Biochemist: The target is an acyl dehydratase from Actinomycetes.

Target sequence: MEAELTTFIGRELEAFDRHITRDAIGRFASAIGETNPIYHDAERARATGMKDVPVPPTFLITLEIDHRDTLRFIRELGLDAATVLHGEQVFYFRSAIYAGDRVRVQRSITGAGAKSKTLGYILTSNLFLREGEVVATSECTWLVGTEGIAHD

Starting minibinder: MRRRRSVERRSRDGGVDVPGRIREPLDPDGRSYVEAELTEDGVLEVRLVFDDPDDQPDALLVANELVDEVLA

Predicted starting complex, target first:
């Protein structure tokens, strides 16, 4: 059976809240090799005019990846989670985010379709809200195998 | 992996300097890359394209560096 991937468009996934901490930012920065003191020292960050340690732009990926149930939606769609690959990811930032912020992450499926008889895609979109305002969004492309579903 | 940066600045509206798009390839073929742009309406866009998950830490660091340049 070929799941009609387009029927998933518009589906909302579980939302969750994250409290952003200096420690989490510093650990992320260290893990990627970012040594700029503003990510590791609040006094250095404030010396440049910031409220606190800033979130580096790519830190948002930790908010998406680290939620409790990333692959559950794949399995609930009847797709084989073992065939899933991450493709392209895009972030859009509207406001700076700092340590101490509380951010709500809202996810939905905003696109889906076939790439071939054996390969499909799913686009997820994340809204990042602080006090009800969208401060950032992201889009992620997931490539999914459809071979075991449709033809074998 | 040692990256070489390429910078494309776009003139809009008769040659006035505007924020541009900067793309940093992660491999020699440019199939994997990081791109940053500050749009006309003030939105910072960061795009990461890579197949090999082992490239992710480098992609994330490069993205931060490109953002610093775009916002400078």

Structural biologist: All structures and outcomes here are computed, not measured, and real binding may differ.

Biochemist: The first mutant is T39->R, on the binder's second strand, where threonine makes no lasting contact with the target. Does it raise predicted binding?

Structural biologist: It does, and this mutant becomes the incumbent, the design that further edits build on. The arginine only grazes target Y92, so the contacts don't really explain the gain.

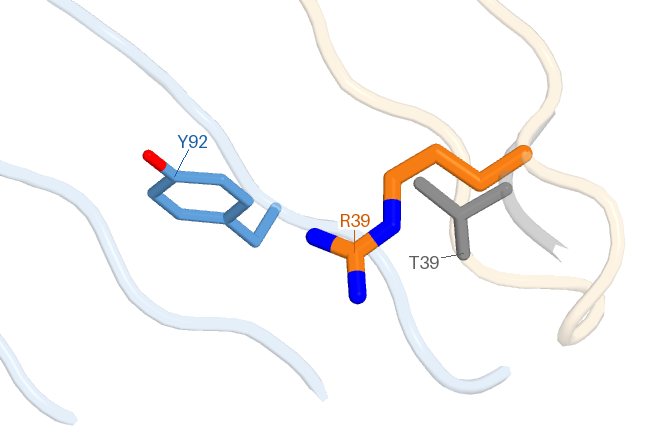
T39->R beside target Y92, with the old side chain in gray, the new one in orange and the target in blue. Each close-up shows one of several predicted models, with close polar atoms joined by dashes; the text goes by what most predictions agree on, which may be fewer bonds.

Biochemist: On the binder's third strand, V43 rests against target Y92. Is V43->T an improvement or a regression?

Structural biologist: A predicted regression, so valine stays. Threonine still lies against Y92 and has a similar shape, but it trades a methyl for a hydroxyl, which probably suits the aromatic ring less well.

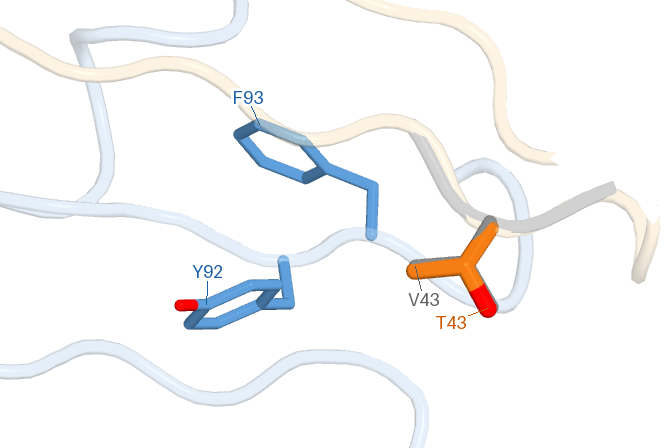
V43->T with target Y92 and F93.

Biochemist: Next come L48->Y and L61->Y together. Binder L48, on the third strand, pairs its backbone with target Q89 and touches F91. L61, on the binder's helix, meets target I32, G33 and E34. What is the expected outcome?

Structural biologist: Much weaker predicted binding, so both leucines remain. The tyrosines keep those contacts, and Y48 adds packing and a hydrogen bond with target Q89. However, binder E65 now sits near target E34. Repulsion between these acids, or the bulk of the rings, may be the cost, but I can't separate the edits.

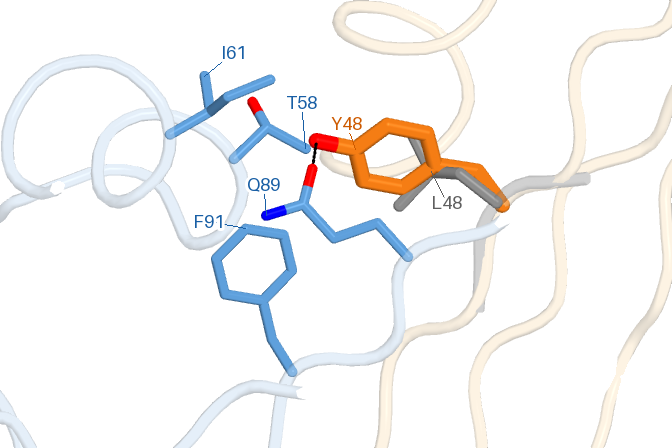
L48->Y among target T58, I61, Q89 and F91.

Biochemist: Q56, on the binder's helix, just brushes target I61. Does Q56->I improve binding?

Structural biologist: No, it's predicted to be roughly neutral, and the incumbent stands. Isoleucine finds no stable partner. Contacts appear elsewhere, including a backbone hydrogen bond between binder F50 and target G87, without a net benefit. Position 56 seems peripheral.

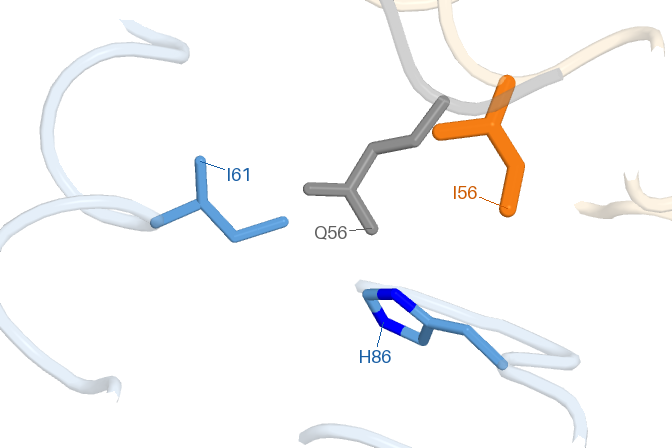
Q56->I near target I61 and H86.

Biochemist: Binder F50, in a loop, lies against target H86 and makes a backbone hydrogen bond to it, while binder L61 covers target I32, G33 and E34. Briefly, what should F50->D with L61->Q do?

Structural biologist: The pair is expected to diminish binding greatly, and is dropped. The mutant can't be placed reliably on the target, so its contacts are unknown. Making two hydrophobic side chains polar plausibly removes needed packing, though either edit could dominate.

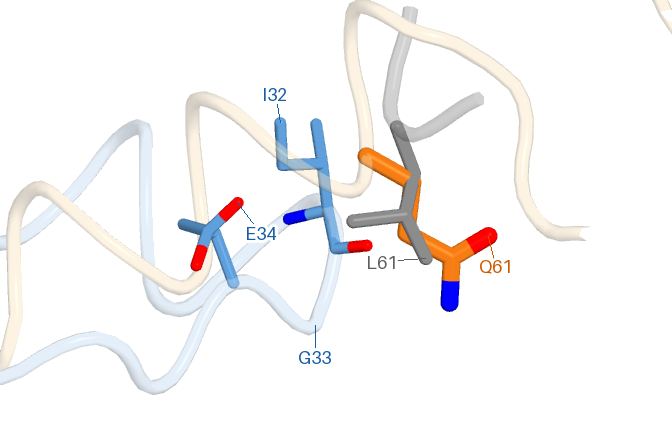
L61->Q, overlaid on the incumbent's pose, with target I32, G33 and E34.

Biochemist: L60, on the binder's helix, sits among target F28, I32, T58 and I61. Tell me whether L60->F raises binding.

Structural biologist: It does in the prediction, and F60 joins the incumbent. Phenylalanine meets the same residues, and its larger ring probably fills this mostly hydrophobic pocket better. Elsewhere, binder V46 gains contact with target F91, binder L48 with target T58, and binder F50 pairs its backbone with target G87.

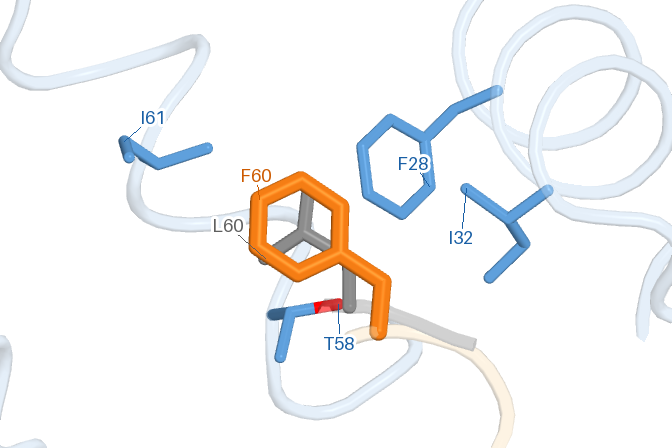
L60->F among target F28, I32, T58 and I61.

Biochemist: Further along that helix, A63 scarcely reaches target T58. Is A63->S a step forward or back from the incumbent?

Structural biologist: A large step back in predicted binding, so alanine stays. No dependable bound arrangement emerges, and alanine's faint contact doesn't explain so large an effect. Serine may destabilize the helix or put a hydroxyl where it has no partner.

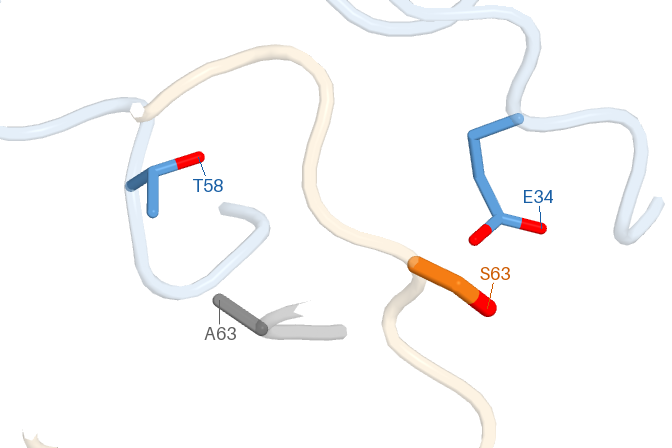
A63->S, overlaid on the incumbent's pose, with target E34 and T58.

Biochemist: Binder Q56 now lightly touches target H86. What outcome do you expect from Q56->R?

Structural biologist: Binding is expected to stay about the same, so it isn't adopted. Arginine also only skims H86, and binder L48 picks up contact with target Q89. As with isoleucine, the side chain seems too loosely engaged to matter much.

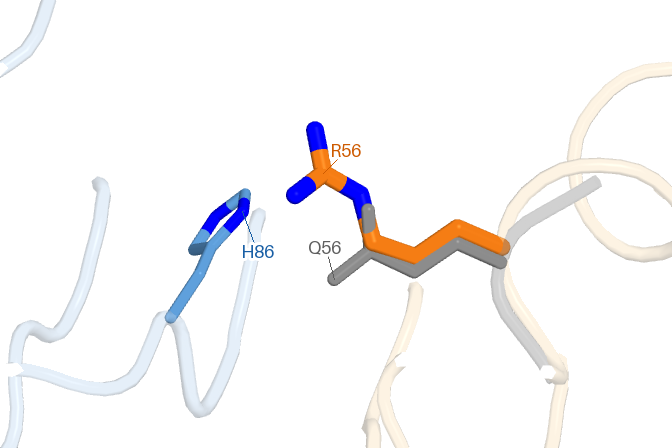
Q56->R beside target H86.

Biochemist: On the binder's third strand, L44 meets target F93 through both packing and a backbone hydrogen bond. Binder L48 pairs with target Q89 and leans on T58 and F91. Does L44->W with L48->I improve binding?

Structural biologist: No, predicted binding is far worse, and neither is kept. Both backbone bonds survive, and tryptophan reaches target P57 as well as F93, but isoleucine loses the packing against T58 and F91. Branching closer to the backbone may fit poorly there, although the bulky tryptophan could also be responsible.

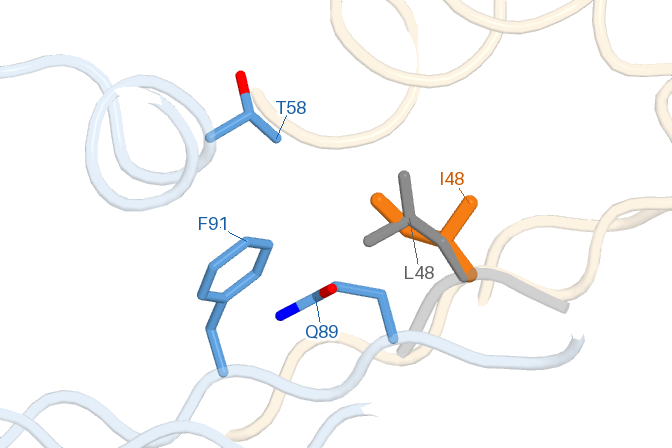
L48->I with target T58, Q89 and F91.

Biochemist: In the binder's helix, A63 grazes target T58, and N64 hydrogen-bonds to target E34. In short, what is the expected effect of A63->V plus N64->V?

Structural biologist: They're expected to diminish binding sharply, so the incumbent holds. The mutant's placement is too uncertain to read contacts from. Valine's side chain can't replace that hydrogen bond, and adjacent beta-branched residues may weaken the helix.

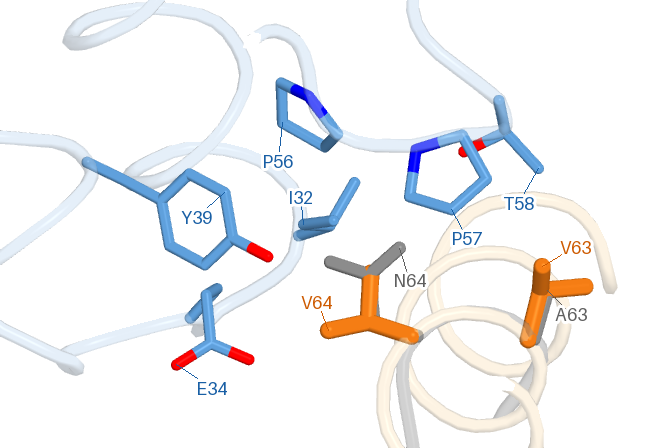
A63->V and N64->V near target E34, P56, P57 and T58.

Biochemist: Suppose that same asparagine, bonded to target E34, changes alone. Say whether N64->H raises binding.

Structural biologist: It does, as modelled, and H64 is carried forward. Histidine keeps the bond to target E34, adds hydrogen bonding to T58, including its backbone, and nestles against P56, P57 and T58. Binder L48 loses its contact with T58, but a ring that both packs and hydrogen-bonds apparently more than compensates.

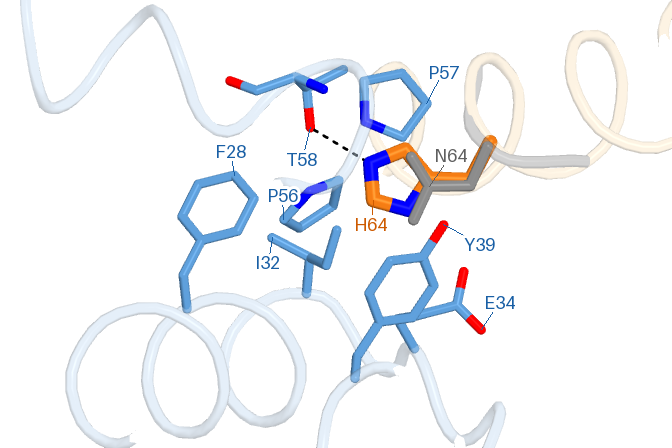
N64->H with target E34, P56, P57 and T58.

Biochemist: Binder Q56 brushes target H86, and binder F60 occupies the pocket of target F28, I32, T58 and I61. Is Q56->S with F60->N an improvement or a regression?

Structural biologist: A large predicted regression, and both are discarded. Serine has no persistent contact. Asparagine touches target I32 and T58 and hydrogen-bonds to T58, but loses F28 and I61. Since position 56 tolerates other edits, I suspect the underfilled pocket, though this mutant doesn't isolate it.

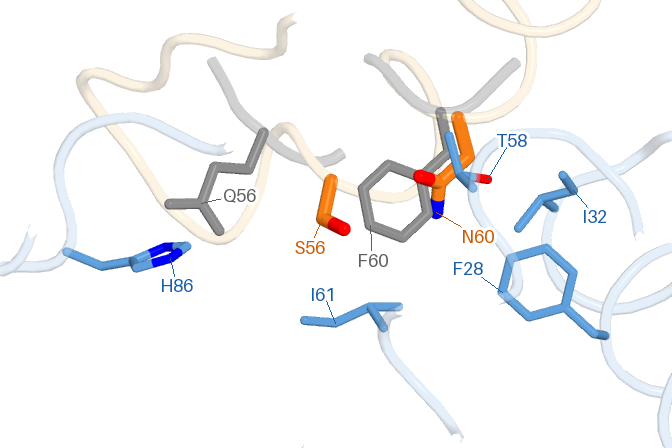
F60->N and Q56->S with target F28, I32, T58, I61 and H86.

Biochemist: E45, on the binder's third strand, lies against target Y92, while D51, in a binder loop, has no regular target partner. What's the expected outcome of E45->V with D51->V?

Structural biologist: Binding is predicted to improve, and both enter the incumbent. V45 still meets Y92, V51 still lacks a partner, and the binder's own P57 gains contact with target I32. Valine may favor the strand, or shedding negative charge may help near the target's acidic residues. Neither edit can take the credit alone.

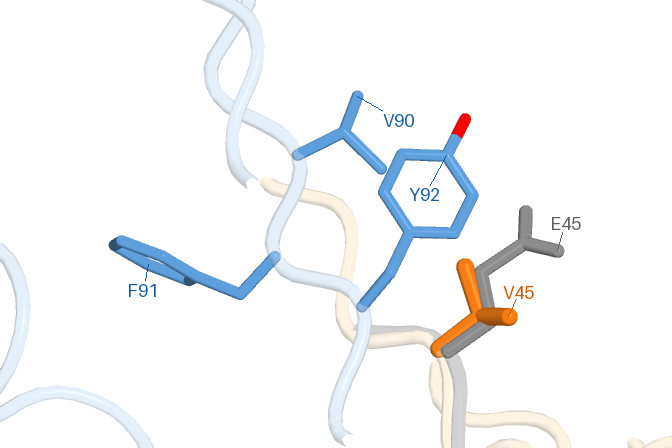
E45->V beside target V90, F91 and Y92.

Biochemist: On that same strand, binder R47 lies across target E88 and V90 and forms a salt bridge with E88. Does R47->Y improve binding?

Structural biologist: No, it makes computed binding much worse, so arginine stays. Tyrosine keeps the contact with V90 but loses both the packing and the salt bridge with E88. That suggests a long, positive side chain matters here.

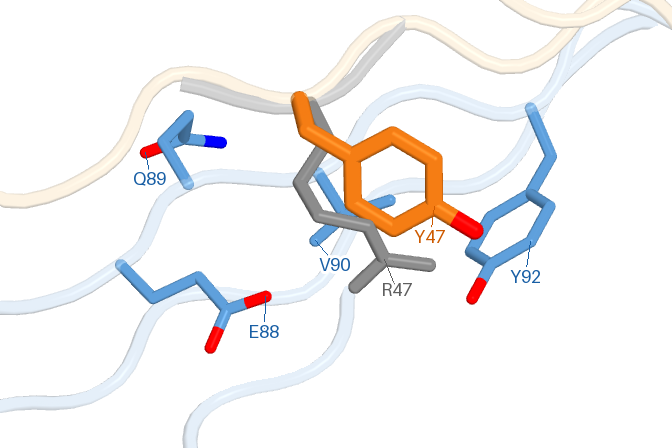
R47->Y with target E88, Q89, V90 and Y92.

Biochemist: Binder L48 now pairs with target Q89 and rests on Q89 and F91, and binder Q56 still skims target H86. What's the short answer on L48->Q with Q56->E?

Structural biologist: They're expected to reduce binding severely, and neither is retained. Q48 adds a hydrogen bond to target Q89, and E56 makes one to target H86, but position 48 loses F91. Binder R47, F50 and P57 also lose packing. The new polar bonds probably can't repay those losses, though each edit's share is unclear.

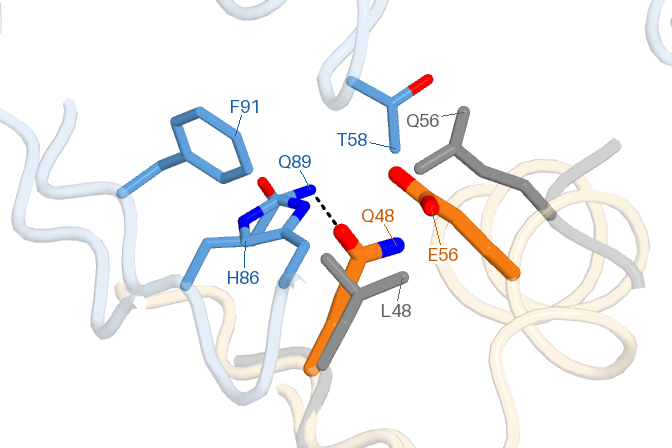
L48->Q and Q56->E with target T58, H86, Q89 and F91.

Biochemist: Binder L44 pairs with and leans on target F93. Binder H64 bonds to target E34 and T58 and sits against P56, P57 and T58. Does L44->I with H64->T raise binding?

Structural biologist: It doesn't; it lowers predicted binding, so the incumbent stays. Isoleucine preserves the F93 contacts. Threonine touches target Y39 and P57 but makes none of histidine's hydrogen bonds. That loss is the likelier cause, although isoleucine may contribute.

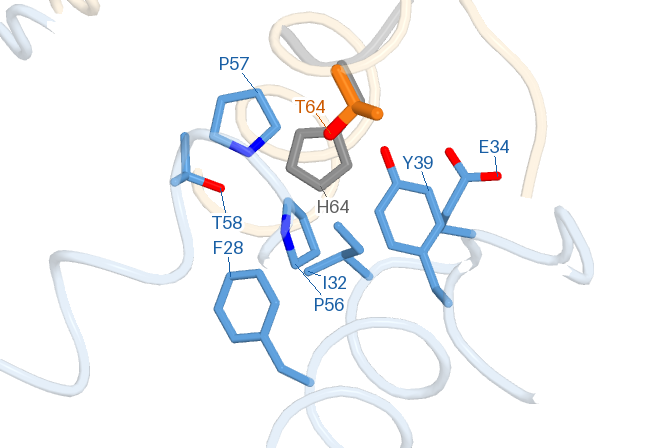
H64->T near target E34, Y39, P56, P57 and T58.

Biochemist: Which design comes out best overall?

Structural biologist: The one carrying T39->R, E45->V, D51->V, L60->F and N64->H. It is predicted to bind far better than the start, with a confidently modelled interface.

Final sequence: MRRRRSVERRSRDGGVDVPGRIREPLDPDGRSYVEAELREDGVLVVRLVFVDPDDQPDAFLVAHELVDEVLA

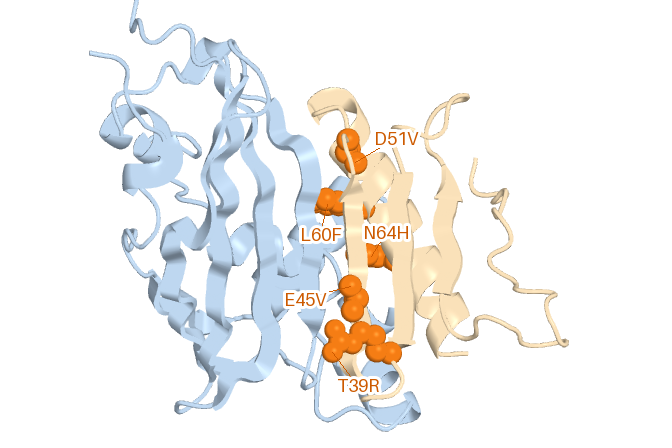
The whole final complex, with the target in pale blue, the binder in pale orange and side chains that differ from the start as orange spheres.

Biochemist: So what does this target want from a binder?

Structural biologist: The predictions favor a strand and a helix working together. Binder residues 44, 46, 48 and 50 pair their backbones with target F93, F91, Q89 and G87, extending the target's sheet. Along that stretch they favor nonpolar side chains, including valines at binder 43 and 45 against target Y92 and leucine at binder 48 against target F91. The exception is binder 47, where arginine complements target E88.

On the binder's helix, they favor phenylalanine at 60 for the target's F28, I32, T58 and I61 pocket, leucine at 61, small alanine at 63, and histidine at 64 to bond with target E34 and T58. Binder 56 seems tolerant, and the benefit of binder R39 remains unexplained.

They argue against threonine at binder 43, serine at 63 and giving up the salt bridge at 47. Less certainly, since the evidence comes from paired edits, they disfavor polar replacements at 48, 50, 60 and 61, reshaping the leucine at 48, and beta-branched residues at 64, even when the mutant gains a hydrogen bond or contact in exchange.